# Mutational analysis of a minibinder against a Kurthia XRE family regulator

The target was an XRE family transcriptional regulator from Kurthia, or possibly one domain of it.

Target sequence: MNREEIIQIVSEKIKLIRTENSYTQDQMADIVGISKKTLVQIEKQRIACGWNVAVTICALFRDSTILQNVMGGDPLEVIELTAHDCITRPMKTTPNTNVWWKTLEETTAYRLQQNLLSHHYRIVDTEGFRIFTSFDEPLTRDHYAKIQ

Its site combined helical surfaces with adjoining loops, and the binder was a 68-residue miniprotein that engaged it through two helices and their connecting loop.

Starting binder sequence: MSEEEEKEFDFLSDRIEAHSVAIQQSIDALKEFPGILTKENKLFFLNRIEESTKKIKELIAEQKKLLA

Predicted starting complex, target first:
Amino acid sequence: MNREEIIQIVSEKIKLIRTENSYTQDQMADIVGISKKTLVQIEKQRIACGWNVAVTICALFRDSTILQNVMGGDPLEVIELTAHDCITRPMKTTPNTNVWWKTLEETTAYRLQQNLLSHHYRIVDTEGFRIFTSFDEPLTRDHYAKIQ
Amino acid sequence: MSEEEEKEFDFLSDRIEAHSVAIQQSIDALKEFPGILTKENKLFFLNRIEESTKKIKELIAEQKKLLA
């Protein structure tokens, strides 16, 4: 999943994300930091949202059911990986996001997983920490082999 | 209905639509990943459908009050 695909997803879903959260257009425009006129044009699909808007939506509405169901549970992780080849900062996974991941390989210490919707990869340990994630399969598999 | 009540009714319709889309996305996940989803994964999506259905029912009740 790349930047252009994320912009498309957010542009198509922004009205649904707003109304899911019971926000008016005035409230949503203020939250996102754009004019109401710009928000209305995006919602009517007359223009695509900017990248800054897409990032803001993924950050501030990461718990949106609409957004999670198209991006694979954690929109913030997906947008971070558009900027970085990988993330090695350990992060505790939440149980409700684990449904978005299939296990490709498992050892006694680690699991290698792929996201069902975004298709990016991660390595989790037995304590439930994501210790590595990337869109790059060879990079992730090389890391998986090294940490054994 | 007043113009203000019509705007409220339409906003409620937009909110119902958002929860309906969430239901459809959960159904699509159940259908697209057969054999991959665990029993717990399937239960997660069913619970999301149930929660969204409950929300839609509440929003419809609010619309009916505006029509009373």

The site comprised target residues between Lys13 and Thr24, Thr65 and Val70, and Asn96 and Trp100, together with Leu116 and Leu117. In each round, a script mutated the best binder so far, termed the parent sequence. All structures and outcomes were computed by a model and remain unverified by measurement.

## 1. Positions 18, 25 and 36

The variant p.Ala18Gly + p.Gln25His + p.Ile36Met was predicted to bind far worse and was discarded. In the first helix, Ala18 had rested against target Leu16, Thr19 and Glu20, and Gln25 had hydrogen-bonded to target Asn69, while loop residue Ile36 was peripheral. Glycine can destabilise a helix, but no reliable complex emerged to show which mutation mattered.

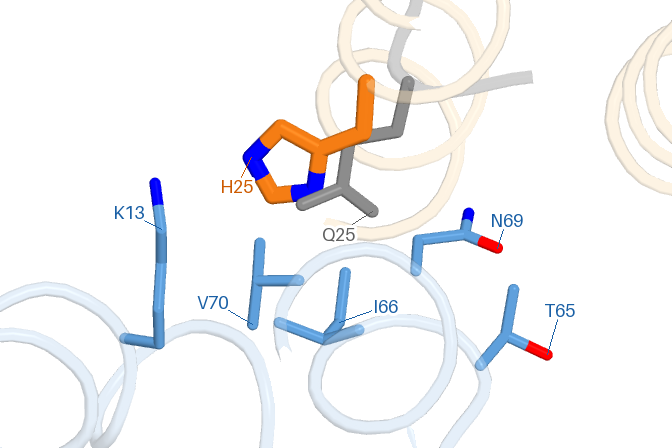
The p.Gln25His mutation near target Ile66 and Asn69, with the old side chain gray, the new one orange and target residues blue. Here and below, any dashes link polar atoms that lie close in one sampled model; the text follows the consensus of the predictions, so the two can differ.

## 2. Positions 11, 21 and 33

With p.Phe11Ile + p.Val21Tyr + p.Phe33Tyr, computed binding went down sharply, and the starting design remained the parent sequence. Binder Phe11 had lain against target Ser22 and Tyr23, Val21 against target Leu16 and Ile66, and Phe33 against target Leu116 and Leu117. Reshaping these hydrophobic side chains together left the binder's placement uncertain.

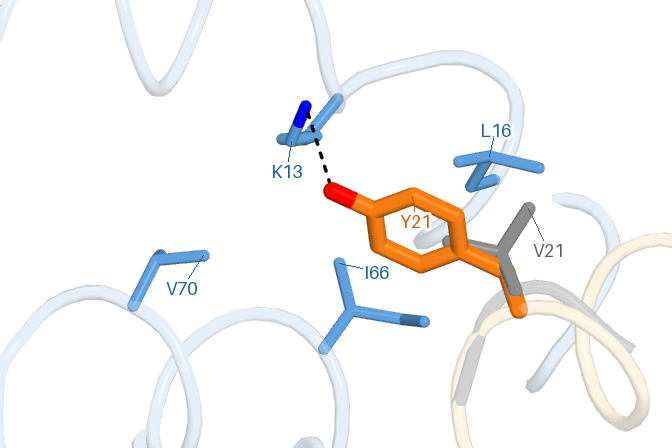
The p.Val21Tyr mutation beside target Leu16 and Ile66.

## 3. Position 18

On its own, p.Ala18Gln was expected to hurt binding severely, and it was rejected. The alanine methyl group had fitted among target Leu16, Thr19 and Glu20, whereas the glutamine variant could not be placed reliably. The space was probably too tight for a long, polar side chain.

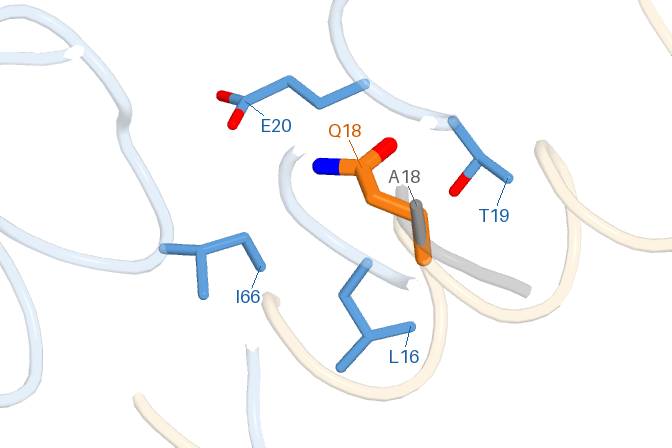
The p.Ala18Gln mutation with target Leu16, Thr19 and Glu20.

## 4. Position 15

Predicted affinity increased with p.Arg15Met, which entered the parent sequence. Methionine preserved this first-helix position's contact with target Thr19 and Ser22 but gave up arginine's hydrogen bond to the serine. That bond was evidently dispensable, perhaps because a flexible, uncharged chain covered the same surface without the cost of partly desolvating a charge.

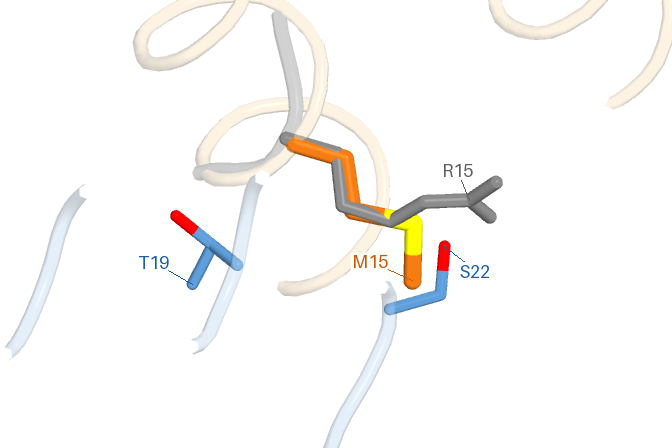
The p.Arg15Met mutation next to target Thr19 and Ser22.

## 5. Position 29

The modelled interaction became weaker with p.Ala29Tyr, and the mutation was set aside. Alanine, late in the first helix, had touched target Trp100, and tyrosine additionally reached target Leu117. However, binder Gln25 lost its packing and backbone hydrogen bond with target Ile66, and binder Ile36 left target Leu116. In this background, accommodating the ring seemed to cost more than it returned.

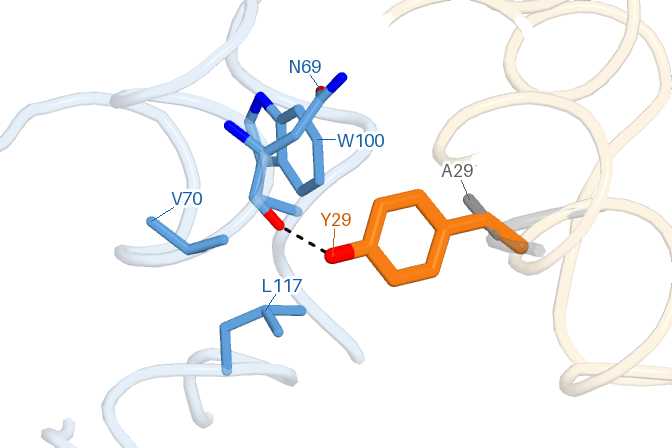
The p.Ala29Tyr mutation near target Trp100 and Leu117.

## 6. Positions 29 and 41

The pair p.Ala29Tyr + p.Asn41Gly was predicted to bind better and became the parent sequence. Tyr29 contacted target Trp100 and Leu117, and now also lay against target Asn69 and hydrogen-bonded to its backbone. In the second helix, Gly41 gave up most of asparagine's contact with target Val99, while Phe44 gained target Trp100. Binder Gln25 again lost target Ile66.

Only glycine distinguished this variant from that of round 5, so it helped in the presence of Tyr29, possibly by letting the binder settle differently. It was never tested without the tyrosine.

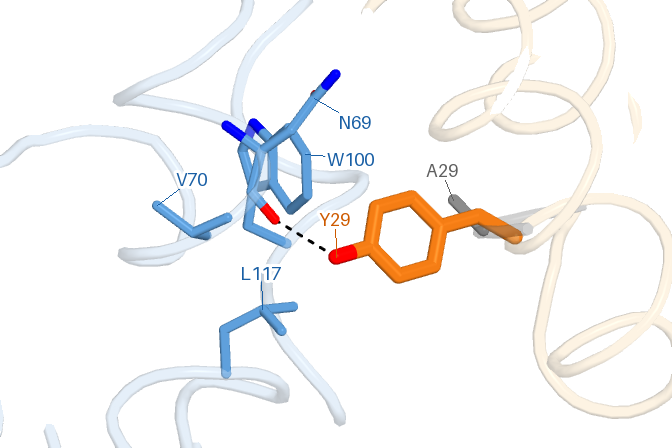
The p.Ala29Tyr mutation with target Asn69, Trp100 and Leu117.

## 7. Positions 29, 41 and 44

Computed binding went down for p.Tyr29Phe + p.Gly41Gln + p.Phe44Tyr, leaving the parent sequence unchanged. Lacking a hydroxyl, Phe29 lost the bond to the target Asn69 backbone, although it reached target Leu116. Gln41 bonded to the backbone of target Val99 and Trp101, but Tyr44 lost target Trp100, and binder Arg48 traded its bond to target Asn69 for one to Thr65. Poorer anchoring at target Asn69 may have outweighed the gains.

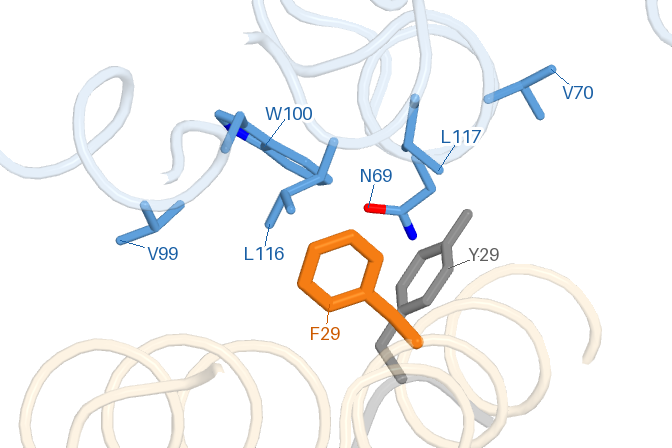
The p.Tyr29Phe mutation among target Asn69, Trp100, Leu116 and Leu117.

## 8. Positions 15 and 36

For p.Met15Leu + p.Ile36Trp, predicted affinity decreased steeply, and neither mutation was kept. Leucine touched target Thr19 and Ser22, where methionine by then touched only the serine. In the loop, Trp36 met target Lys102 instead of Leu116, and binder Asp14 lost its backbone hydrogen bond with target Thr19. These modest changes did not readily explain so large a decline.

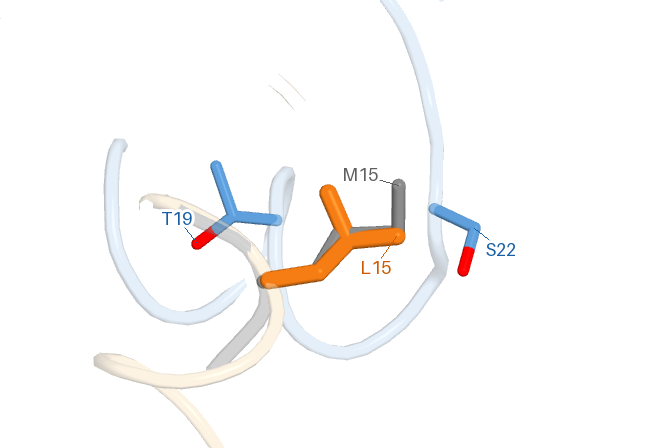
The p.Met15Leu mutation beside target Thr19 and Ser22.

## 9. Positions 11, 14 and 22

The combination p.Phe11Leu + p.Asp14Glu + p.Ala22Leu made the modelled interaction much weaker and was dropped. Leu11 only grazed the target loop from Ser22 to Thr24, which phenylalanine had covered. Glu14 formed a salt bridge with target Arg18 but lacked the backbone bond with target Thr19, and Leu22 added target Ile66 to its contact with Thr65. Binder Ala18, Val21 and Gln25 all lost packing, suggesting that the first helix had been displaced.

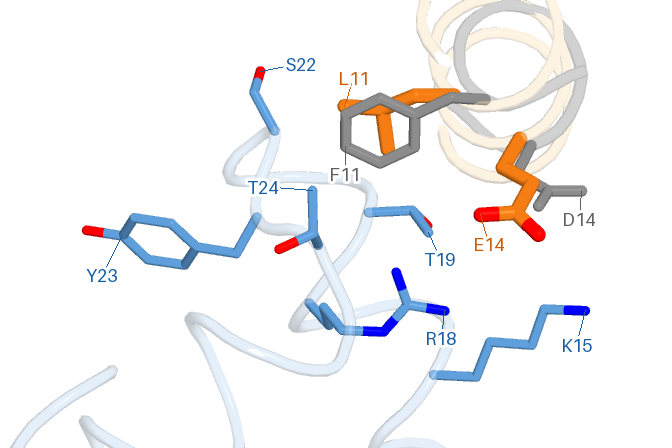
The p.Phe11Leu + p.Asp14Glu mutations near target Arg18, Thr19, Ser22 and Tyr23.

## 10. Positions 45 and 48

In the second helix, p.Phe45Glu + p.Arg48Lys was predicted to bind much worse and was not retained. Phe45 had leaned on target Val99 and Trp100, and Arg48 had hydrogen-bonded to target Gln68 and Asn69. The variant yielded no dependable complex. A carboxylate suits a hydrophobic patch poorly, and lysine bridges acceptors less readily than arginine, so either mutation could have contributed.

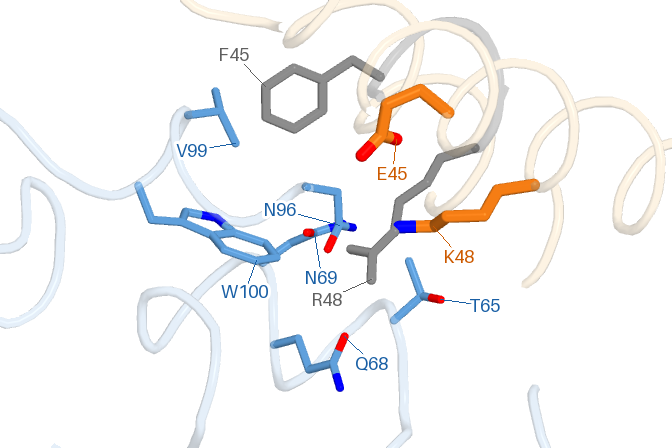
The p.Phe45Glu + p.Arg48Lys mutations with target Gln68, Asn69, Val99 and Trp100.

## 11. Positions 15, 18 and 21

A large fall in computed binding followed p.Met15His + p.Ala18Met + p.Val21Tyr, so the parent sequence stood. His15 gained hydrogen bonds to target Ser22 and the Thr19 backbone, and Tyr21 bonded to target Lys13 while leaving Ile66. Met18 lost target Thr19, as did the backbone bond from binder Asp14, and binder Phe11 withdrew from target Tyr23 and Thr24. The added bulk plausibly pushed the helix outward despite the new bonds.

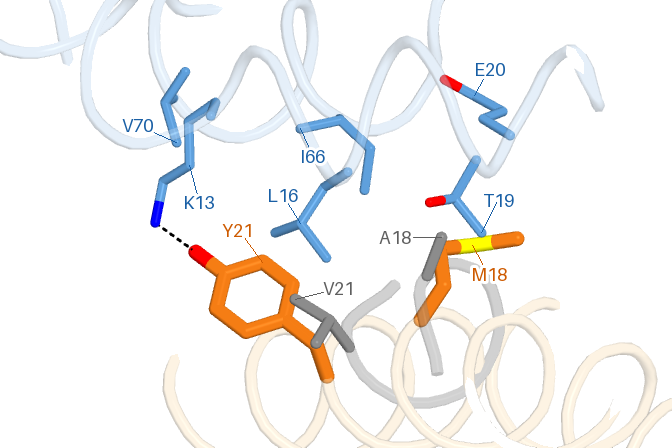
The p.Ala18Met + p.Val21Tyr mutations near target Lys13, Leu16, Thr19 and Ile66.

## 12. Positions 18, 29 and 36

The set p.Ala18Val + p.Tyr29His + p.Ile36Lys was expected to hurt binding greatly and was abandoned. Val18 kept alanine's neighbours, yet binder Phe11 and Asp14 suffered the same losses as in round 11, consistent with crowding at position 18. His29 retained the backbone bond to target Asn69 but not the packing against it. Lys36 lost target Leu116 and found no stable partner.

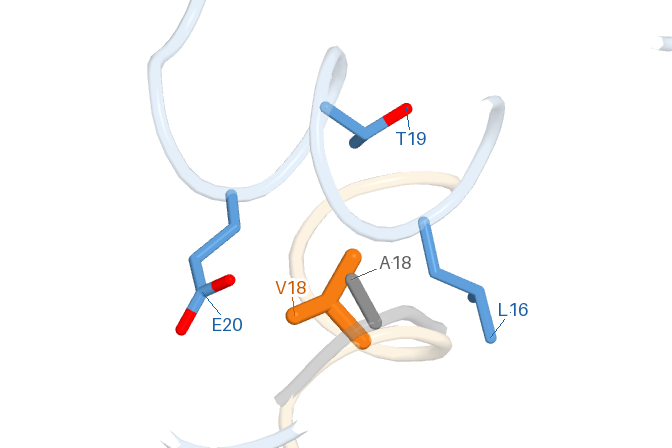
The p.Ala18Val mutation among target Leu16, Thr19 and Glu20.

## 13. Positions 25 and 41

Predicted affinity decreased with p.Gln25Leu + p.Gly41Arg, which was not carried forward. Leu25 spread over target Ile66, Asn69 and Val70 but could not reproduce glutamine's hydrogen bond to the asparagine. Arg41 bonded to the backbone of target Asn98 and Trp101, while binder Tyr29 shifted from target Asn69 towards Val99 and Leu116. As in round 7, new bonds from position 41 apparently failed to offset losses at target Asn69.

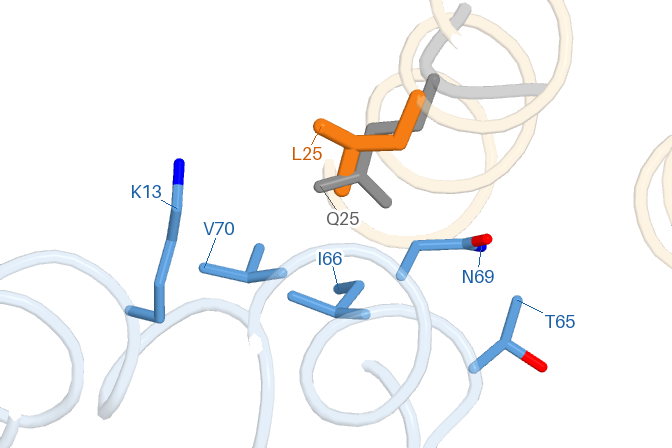
The p.Gln25Leu mutation beside target Ile66, Asn69 and Val70.

## 14. Positions 26, 44 and 51

The modelled interaction grew stronger with p.Ser26Asn + p.Phe44Tyr + p.Glu51Lys, and all were adopted into the parent sequence. Asn26 hydrogen-bonded to target Asn69, which the shorter serine had merely brushed. Tyr44 kept phenylalanine's contacts with target Asn96, Val99 and Trp100 and added a hydrogen bond to the tryptophan, unlike in round 7. Position 51 had no persistent contact before or after. Binder His19 gained a bond to the target Glu20 backbone, while Asp14 lost its bond with target Thr19. No single mutation could be credited.

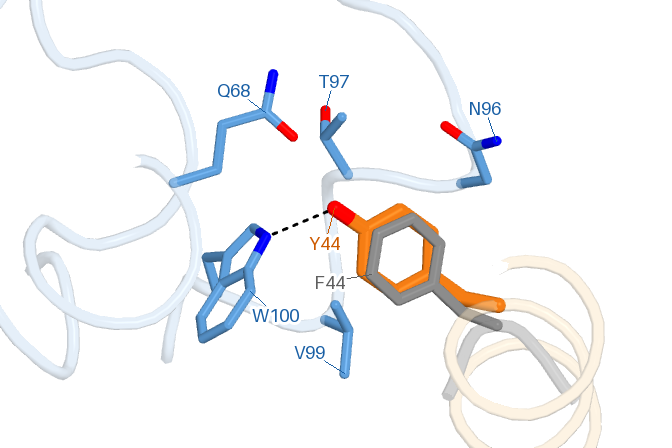
The p.Phe44Tyr mutation with target Asn96, Val99 and Trp100.

## 15. Position 21

The single mutation p.Val21Ala was predicted to bind worse, and valine was retained. Both side chains touched target Leu16, so the contacts alone did not explain the result. Alanine presumably buried less of the leucine's hydrophobic surface.

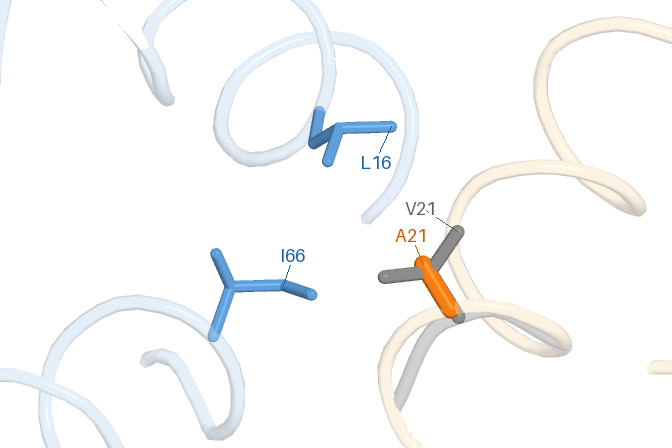
The p.Val21Ala mutation near target Leu16 and Ile66.

## 16. Positions 21, 33 and 44

Computed binding dropped markedly with p.Val21Trp + p.Phe33Lys + p.Tyr44Met, and the variant was rejected. Binder Val21 had met target Leu16, Phe33 had covered target Val99, Trp100 and Leu116, and Tyr44 had bonded to target Trp100. No credible arrangement was obtained, perhaps because tryptophan crowded the first helix or because the target's hydrophobic patch had lost aromatic partners.

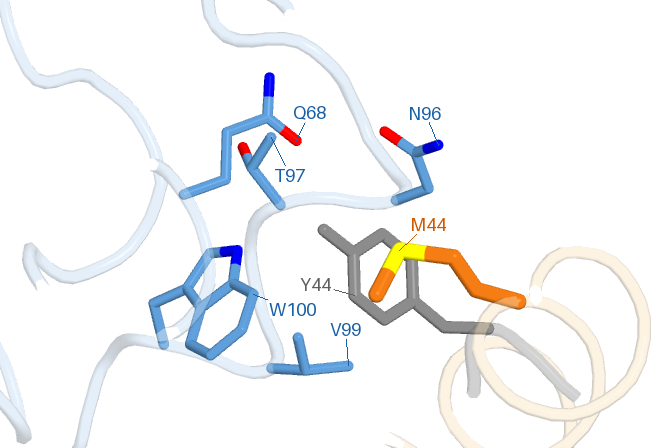
The p.Tyr44Met mutation beside target Asn96, Val99 and Trp100.

## 17. Positions 29 and 41

With p.Tyr29Gln + p.Gly41Trp, the modelled interaction became far weaker, and the parent sequence was kept. Gln29 preserved the bond to the target Asn69 backbone but lost the ring's contacts with that residue and target Trp100. Trp41 lay against target Val99 and Leu116, while binder Phe33 lost target Val99 and Trp100, suggesting that the indole had displaced it.

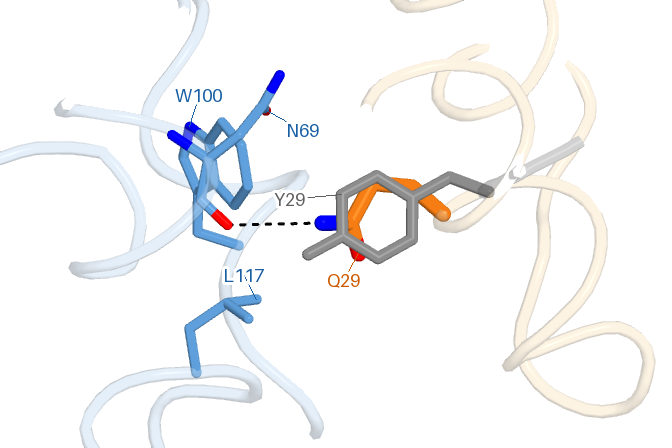
The p.Tyr29Gln mutation with target Asn69, Trp100 and Leu117.

## The final design and the preferences of the target

The best design arose in round 14 and carried p.Arg15Met + p.Ser26Asn + p.Ala29Tyr + p.Asn41Gly + p.Phe44Tyr + p.Glu51Lys. It was predicted to bind far better than the starting design, with a confidently modelled interface.

Final binder sequence: MSEEEEKEFDFLSDMIEAHSVAIQQNIDYLKEFPGILTKEGKLYFLNRIEKSTKKIKELIAEQKKLLA

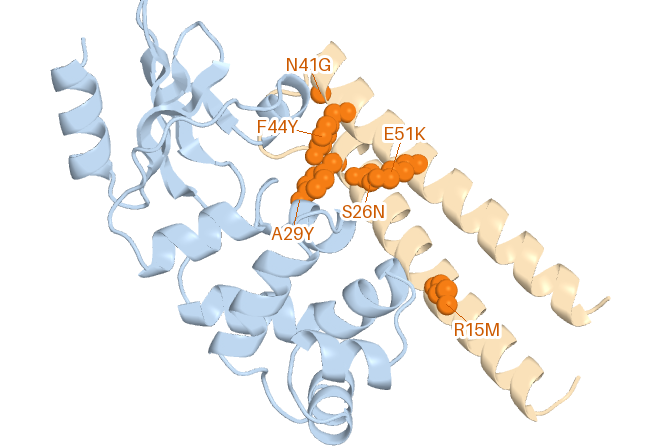
The final complex, with the target pale blue, the binder pale orange and side chains differing from the start shown as orange spheres.

Around target Leu16, Thr19 and Ser22, the predictions favored a closely fitting first helix, with small Ala18, medium-sized hydrophobic Val21 and methionine rather than arginine at position 15. Binder Phe11 covered the adjoining target loop. At target Asn69, they favored hydrogen-bonding side chains, supplied by binder Gln25, Asn26, Tyr29 and Arg48. Target Val99 and Trp100 were best served by a cluster of aromatic rings from binder Tyr29, Phe33, Tyr44 and Phe45, with Tyr29 paying off only alongside Gly41.

The predictions disfavored enlarging binder positions 18 and 41, shrinking or greatly enlarging position 21, placing charges in the aromatic cluster, and surrendering bonds to target Asn69. Most of these preferences rested on combined mutations and were correspondingly tentative, but additional contacts were repeatedly not enough when the existing fit was disturbed.